Biochemist: What surface does our nanobody cover on the Imm33 domain-containing immunity protein from Enterovibrio?

The target sequence is: MTQHTELNGNSSHSPILLGYVIVNKKLIDDGKSIGYFYRETPDSSEDSGWRFFTGEETQEFVDNAENFVLYSASKLAALHPAILPFLGLNAPVELEWYEDDYVLVEEA

The starting nanobody is: QVQLQESGGGLVQAGGSLRLSCVASGRTLGLLVIVWFRQAPGKERKFVAAILGESTEYAESVKGRFTISRDNAKNTVHLQMNSLKPEDTAVYYCHSVSFSDRRPYWGKGTQVTVSS

Computed backbone of the complex, before any changes:
Amino acid sequence: MTQHTELNGNSSHSPILLGYVIVNKKLIDDGKSIGYFYRETPDSSEDSGWRFFTGEETQEFVDNAENFVLYSASKLAALHPAILPFLGLNAPVELEWYEDDYVLVEEA
Amino acid sequence: QVQLQESGGGLVQAGGSLRLSCVASGRTLGLLVIVWFRQAPGKERKFVAAILGESTEYAESVKGRFTISRDNAKNTVHLQMNSLKPEDTAVYYCHSVSFSDRRPYWGKGTQVTVSS
């Protein structure tokens, strides 16, 4: 990716320089936990390819665009630090929460 | 499956305006993410703008000049292009991804030509 900055003021944290993510609004507004996320190959660098879900969505919920938002990867990681180790994984990749950690789903 | 059809392209003078439309058809349960891309001759396809629900993203080169919007009742997304420049000349493509089948859908494109 296009990156060069360390202007965040804290040398122990590099900025996350990914394109936008697509995320269920409840993960931002309602404090729900990320239970499922995957990365598909994006068609431009502006899209990170990452999509985030609670893991409990009904089909009707998923089919309603108003339930989702384009969001900053770095802001999402600040709200949900547990995803940070995985954001560098190449597409295709799929993860789900199981017991006390995220595990890879190998059917992607 | 989803089919995407662009319209509204044409020839316009620099400084002018055009409004592109992308209509989704087929098994449409609502448009999720709609992205406009453009491709100038001999160049790579480039991101222009995206919309999901009420959230939008724009390429830096078009911020303040282009506005993406949607009309859910008609399964249509619009790209309002103002203050057009010759460097906006390209084929403009509508693109979507569905969560249900995780497949990209592309329209056939509409030509925009901006004369100086």
């Amino acid at each position: 990716m296009t990156q060069h900055t360390e202007l965040n003021g804290n040398s122990s944290h590099s900025p996350i320089l990914l394109g936008y993510v697509i995320v269920n609004k409840k993960l931002i507004d309602d404090g729900k936990s990320i239970g499922y996320f995957y990365r598909e190959t994006p068609d431009s660098s502006e899209d990170s390819g990452w999509r985030f879900f609670t893991g409990e969505e009904t089909q009707e919920f998923v089919d309603n665009a108003e339930n989702f938002v384009l969001y900053s990867a770095s802001k999402l990681a600040a709200l949900h630090p547990a995803i940070l180790p995985f954001l560098g994984l190449n597409a295709p990749v799929e993860l789900e929460w199981y017991e006390d950690d995220y595990v890879l789903v190998e059917e992607a | 499956q989803v089919q995407l059809q662009e319209s509204g392209g044409g020839l316009v003078q620099a400084g002018g305006s055009l409004r592109l439309s992308c209509v989704a058809s087929g098994r449409t349960l609502g448009l999720l993410v709609i992205v406009w891309f453009r491709q100038a001759p001999g160049k790579e396809r480039k991101f222009v703008a995206a919309i999901l629900g009420e959230s939008t993203e724009y390429a830096e080169s078009v911020k303040g000049r282009f506005t993406i919007s949607r009309d859910n009742a008609k399964n249509t997304v619009h790209l309002q292009m103002n203050s057009l420049k010759p460097e906006d000349t390209a084929v403009y493509y509508c693109h979507s991804v569905s969560f249900s089948d995780r497949r990209p859908y592309w329209g056939k494109g509409t030509q925009v030509t901006v004369s100086s």

Structural biologist: It covers strands bearing the target's Tyr20, Ile22, Phe53, Phe68 and Leu70, an aromatic and aliphatic surface accompanied by acidic residues such as Asp43, Asp63, Glu66 and Glu94. Numbering runs sequentially along each chain, without an antibody scheme. All the structures and binding effects we discuss are computed, not measured. Each candidate is compared with the parent sequence, meaning the best design so far.

Biochemist: If the binder takes Gly53 to His and His95 to Tyr, does binding suffer?

Structural biologist: Yes, predicted binding suffers badly. In the parent, Gly53 in CDR2 grazes the target's Ala65 and Glu66, and His95 in CDR3 hydrogen-bonds to the target's Asp43. Larger rings may not fit, but this candidate has no reliable pose to show which is responsible.

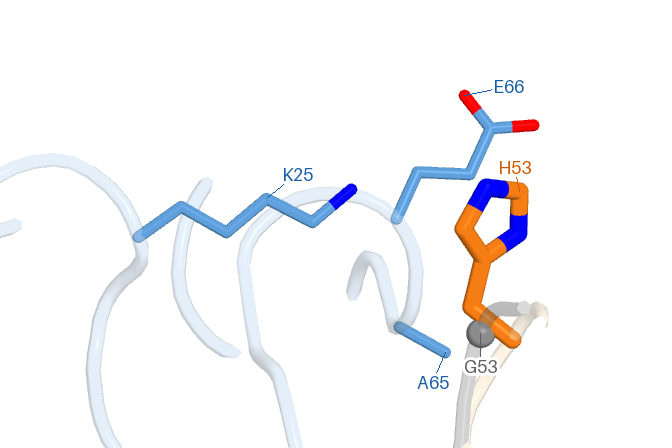
Gly53 to His, with the old residue in gray, the new in orange, and target Lys25, Ala65 and Glu66 in blue. Throughout, dashed lines are the polar contacts of just the one model drawn; only those that persist from model to model count as bonds in the text.

Biochemist: Is Arg102 to Lys better, worse or the same as the parent sequence?

Structural biologist: About the same in the prediction, so the parent stays. Lysine still rests against the target's Tyr38 but loses arginine's hydrogen bond to target Tyr36 and salt bridge to target Glu94. Framework Arg70 also loses its bridge to target Glu66. Perhaps a long, positive side chain is enough here.

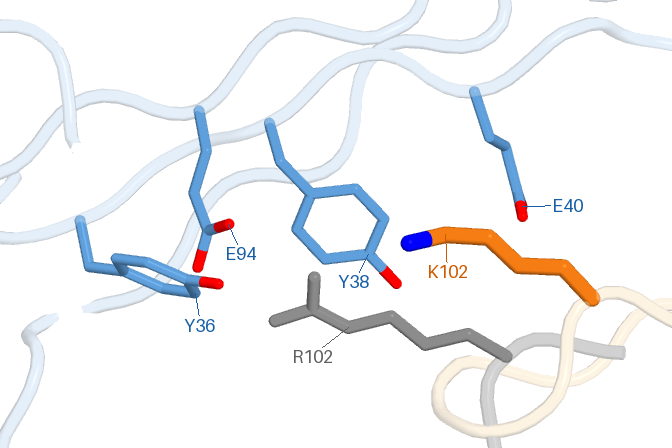
Arg102 to Lys, with target Tyr36, Tyr38 and Glu94.

Biochemist: Is the candidate with Leu32 to Val and Phe99 to Leu predicted to be the better binder?

Structural biologist: Yes, predicted better, and it becomes the parent sequence. In CDR1, position 32 gives up packing against target Asp63 and just brushes target Ala65. In CDR3, Phe99 meets the target's Ile22, Phe53, Val62 and Phe68, whereas leucine meets its Arg51, Phe53 and Phe68. Leucine may fit those rings more comfortably, though either mutation could supply the gain.

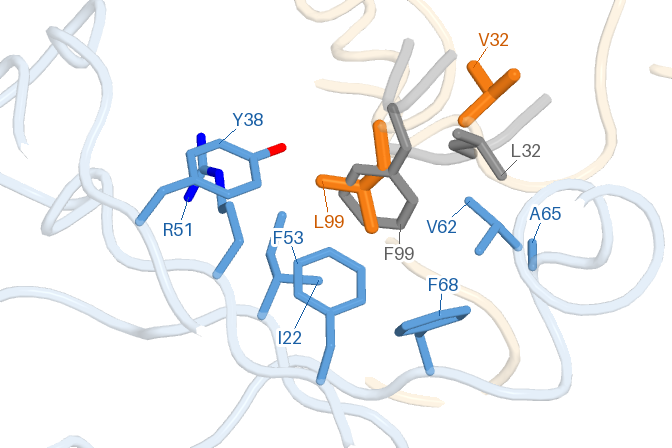
Phe99 to Leu and Leu32 to Val, with target Arg51, Phe53, Ala65 and Phe68.

Biochemist: With Ile51 to Val and Glu57 to Asp, is binding tightened or loosened?

Structural biologist: Loosened, by the look of the model. Both CDR2 side chains shorten. Position 51 loses its faint touch on target Leu70, and aspartate scarcely reaches the target's Tyr20 and Leu70, against which glutamate lies. With charge unchanged, reach probably matters.

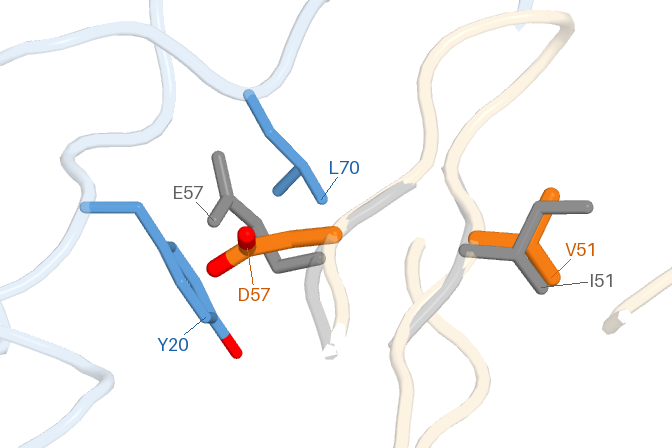
Glu57 to Asp and Ile51 to Val, with target Tyr20 and Leu70.

Biochemist: Is binding enhanced by Thr56 to Gln with His95 to Asn?

Structural biologist: No, it is predicted to diminish. Position 56 only skims target Leu70 either way. Asparagine, however, loses histidine's hydrogen bond and packing with target Asp43, making position 95 the likelier cause.

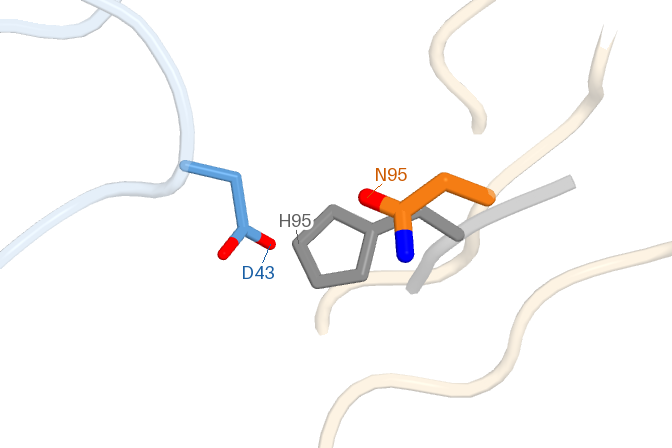
His95 to Asn, with target Asp43.

Biochemist: Would binding suffer with Ser55 to Ile and Leu99 to Phe?

Structural biologist: Yes, severely in the prediction, and no dependable pose emerges. The parent's Ser55 lies against target Val69 and Leu70 and hydrogen-bonds to the latter's backbone, which an isoleucine side chain cannot do. Since the starting design accommodates Phe99, suspicion falls on Ile55, although it is not tested alone.

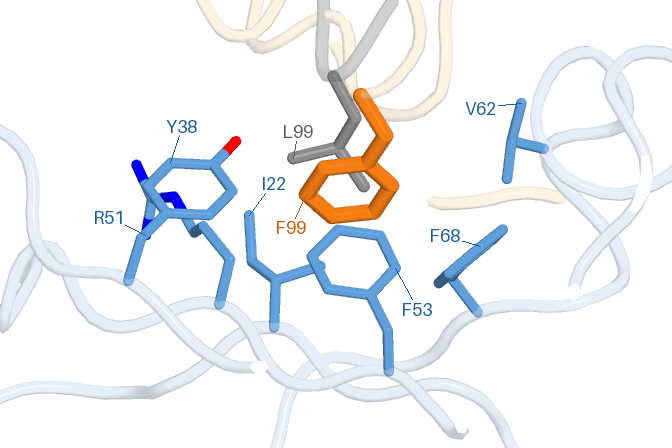
Leu99 to Phe, with target Ile22, Arg51, Phe53 and Phe68.

Biochemist: How does Leu99 to Met with Arg102 to Val compare: better, worse or the same?

Structural biologist: Far worse, as computed. The mutations replace both the leucine against target Arg51, Phe53 and Phe68 and the arginine reaching target Tyr36, Tyr38 and Glu94. Valine lacks the length and charge that lysine preserves, but without a trustworthy pose that explanation is tentative.

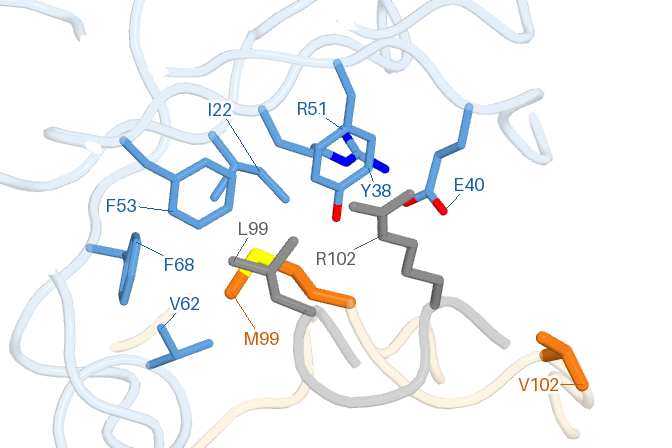
Leu99 to Met and Arg102 to Val, with target Tyr38, Phe53 and Phe68.

Biochemist: Is Leu99 to Pro predicted to give the better binder?

Structural biologist: No, predicted far worse, with no convincing placement on the target. Proline restricts the backbone and removes its amide hydrogen, so it may distort CDR3 as well as forfeit leucine's packing against target Phe53 and Phe68.

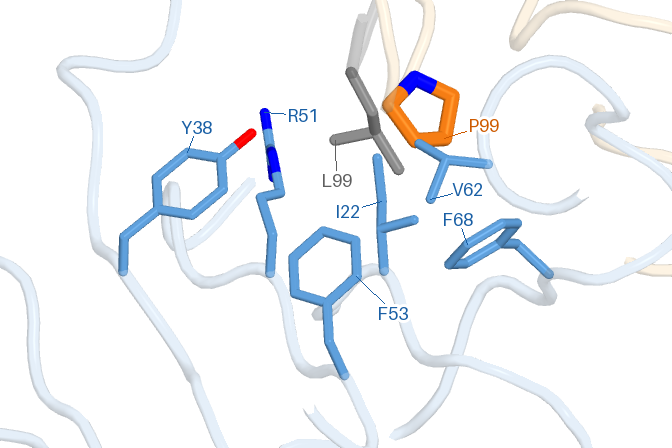
Leu99 to Pro, with target Arg51, Phe53 and Phe68.

Biochemist: Do Gly30 to Lys and Leu31 to Tyr tighten or loosen binding?

Structural biologist: They loosen it, according to the model. Position 30 loses a backbone-to-backbone hydrogen bond with target Ala65. Tyr31 keeps target Asp63 but exchanges target Ala65 and Phe68 for Asn64, and framework Trp106 leaves target Asp43. The bulkier CDR1 seems to sit less snugly.

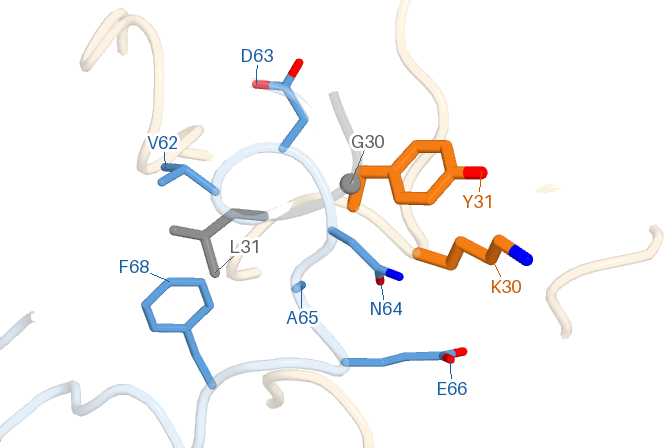
Leu31 to Tyr and Gly30 to Lys, with target Asp63, Asn64, Ala65 and Phe68.

Biochemist: Do Gly53 to Asn and Arg102 to Leu enhance binding?

Structural biologist: No, predicted binding is greatly diminished. Asn53 gains hydrogen bonds to the target backbone at Ala65, Glu66 and Phe68, and binder Glu54 gains a salt bridge to target Lys25. But Leu102 keeps none of arginine's contacts. That loss plausibly outweighs the new bonds, though Asn53 may carry its own cost.

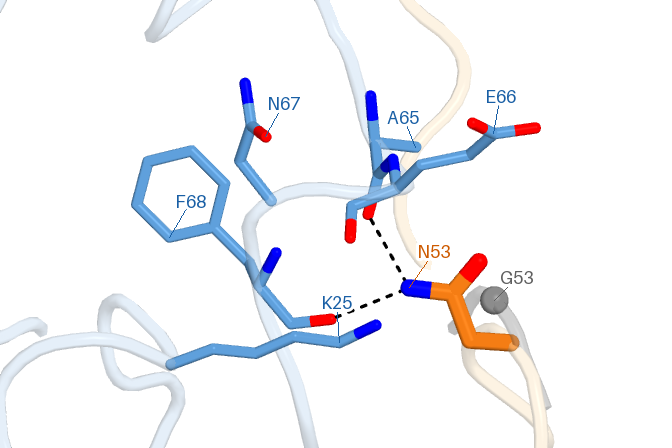
Gly53 to Asn, with target Lys25, Ala65, Glu66 and Phe68.

Biochemist: If Val33 to Leu is made, does binding suffer?

Structural biologist: No, predicted binding actually improves, and this becomes the parent sequence. Both residues contact target Ile22, but the longer leucine may fill that hydrophobic space better. Neighbouring Val32 now settles against target Asp63 and Ala65, while binder Leu52 loses contact with that alanine.

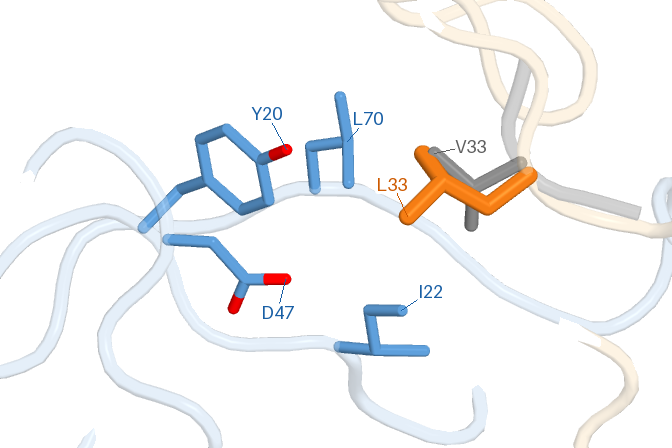
Val33 to Leu, with target Tyr20, Ile22 and Leu70.

Biochemist: Is the combination of Val32 to Asp, Glu54 to Tyr and Thr56 to Phe better, worse or the same?

Structural biologist: Worse, as modelled. Tyr54 replaces a like-charge encounter with target Glu66 by a hydrogen bond and packing, and position 56 still only skims target Leu70. However, Asp32 loses valine's packing and brings negative charge toward target Asp63. The binder's Leu33, His95 and Leu99 also lose packing, so any local benefit appears outweighed.

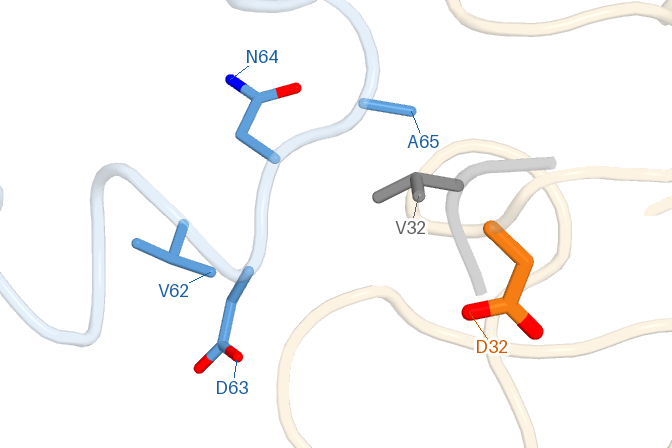
Val32 to Asp, with target Asp63, Asn64 and Ala65.

Biochemist: Is the candidate with Leu52 to Val, Ser100 to Arg and Pro104 to Lys predicted to bind better?

Structural biologist: Yes, predicted better, and all three enter the parent sequence. Val52 retains the target's Ile22, Phe68, Val69 and Leu70. Arg100 trades serine's hydrogen bonds to target Gln59 and Asp63 for packing against target Phe53 and Val62, a bond to the backbone of target Glu57, and one from its own backbone to target Tyr38. Where proline makes no lasting contact, Lys104 forms a salt bridge with target Asp43 and bonds to the backbone of target Thr41. Positive charge likely suits this acidic surface, but the contributions cannot be separated.

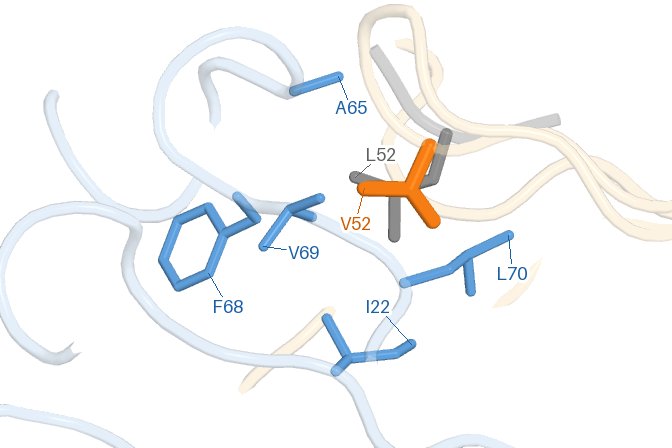
Leu52 to Val, with target Ile22, Phe68, Val69 and Leu70.

Biochemist: With Ala50 to Trp and Ile51 to Asn, is binding tighter or looser?

Structural biologist: Much looser, the prediction suggests. Tryptophan extends beyond alanine's partner, target Tyr20, to target Glu46, Asp47 and Leu70, while Asn51 loses a marginal contact. Meanwhile binder Leu99 leaves target Ile22, and Arg100 loses its bond to target Tyr38. The bulk may shift the binder, or asparagine may unsettle CDR2.

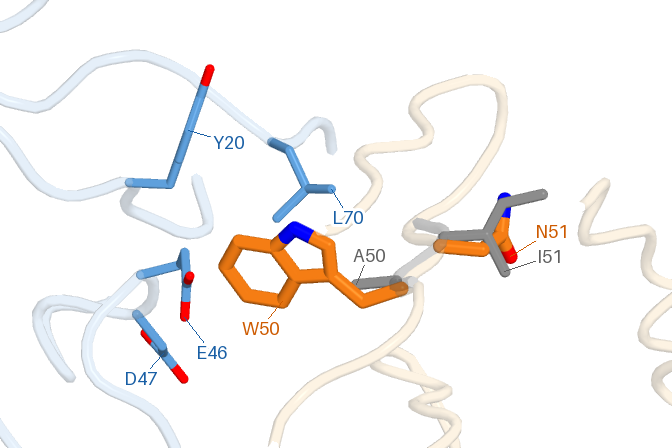
Ala50 to Trp and Ile51 to Asn, with target Tyr20, Glu46, Asp47 and Leu70.

Biochemist: Is binding enhanced by Val52 to Ser?

Structural biologist: No, computed binding is diminished. Serine hydrogen-bonds to the backbone of target Phe68 and keeps target Val69 and Leu70, but loses packing against target Ile22 and Phe68. A polar bond apparently cannot replace that hydrophobic cover.

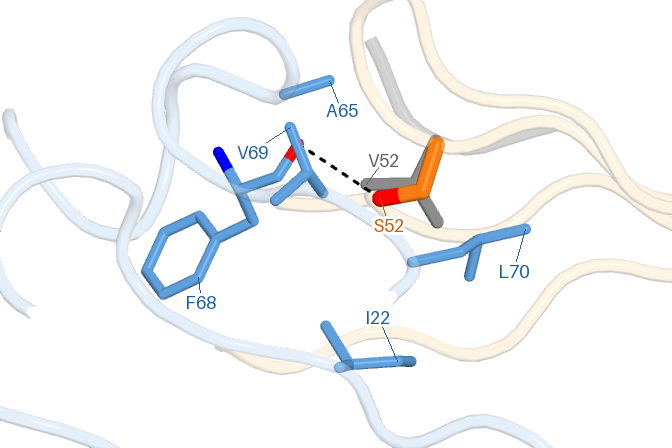
Val52 to Ser, with target Ile22, Phe68, Val69 and Leu70.

Biochemist: Would Ala50 to Glu with Glu57 to Ile make binding suffer?

Structural biologist: Yes, it is expected to suffer. Glu50 loses alanine's contact with target Tyr20 and sits near target Asp47, where repulsion is plausible. Ile57 keeps target Leu70 but trades target Tyr20 for the acidic Glu46 and Asp47, probably poor partners for a hydrocarbon side chain.

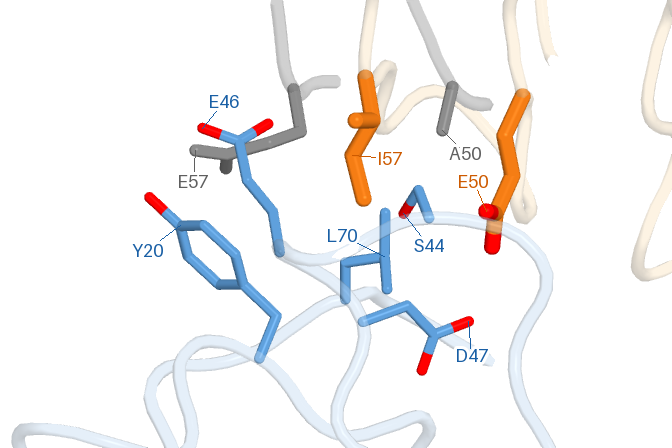
Glu57 to Ile and Ala50 to Glu, with target Tyr20, Glu46, Asp47 and Leu70.

Biochemist: Which design comes out best overall?

Structural biologist: The one combining Leu32 to Val, Val33 to Leu, Leu52 to Val, Phe99 to Leu, Ser100 to Arg and Pro104 to Lys. It is predicted to bind far better than the start, with a confidently modelled interface.

Its sequence is: QVQLQESGGGLVQAGGSLRLSCVASGRTLGLVLIVWFRQAPGKERKFVAAIVGESTEYAESVKGRFTISRDNAKNTVHLQMNSLKPEDTAVYYCHSVSLRDRRKYWGKGTQVTVSS

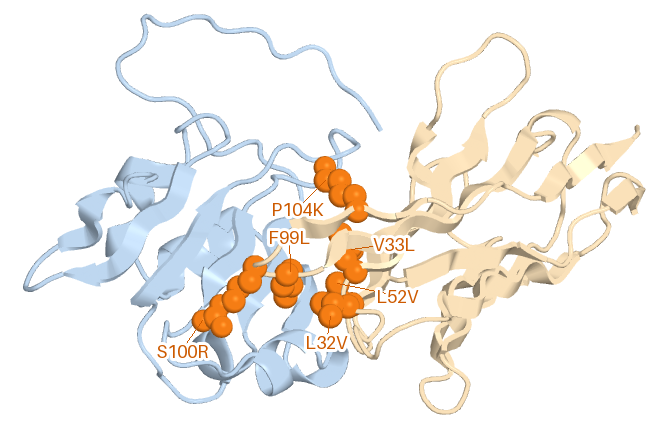
The whole final complex, with the target pale blue, the binder pale orange, and side chains that differ from the start as orange spheres.

Biochemist: So what does this target want from a binder?

Structural biologist: The predictions favor medium-sized aliphatic side chains over its hydrophobic strands: the binder's Leu33, Val52 and Leu99 together cover the target's Ile22, Phe53, Phe68 and Leu70. They also favor long, positive CDR3 residues, with Arg100 and Lys104 as part of a joint gain, and arginine or lysine at 102 against target Tyr38.

The favored designs keep His95 bonded to target Asp43, with framework Phe37 and Trp106 alongside, and Ser55 bonded to the backbone of target Leu70. They retain the binder's Glu57, long enough to reach target Tyr20, and small residues at 30, 50 and 53, although that evidence comes from combined mutations.

Single mutations argue against proline at 99 and serine at 52. Less directly, the predictions discourage acidic residues at 32 and 50, bulk at 50, and aliphatic replacements at 55 and 102. New contacts seldom appear to pay when they come at the expense of the established hydrophobic packing or the CDR3 anchors.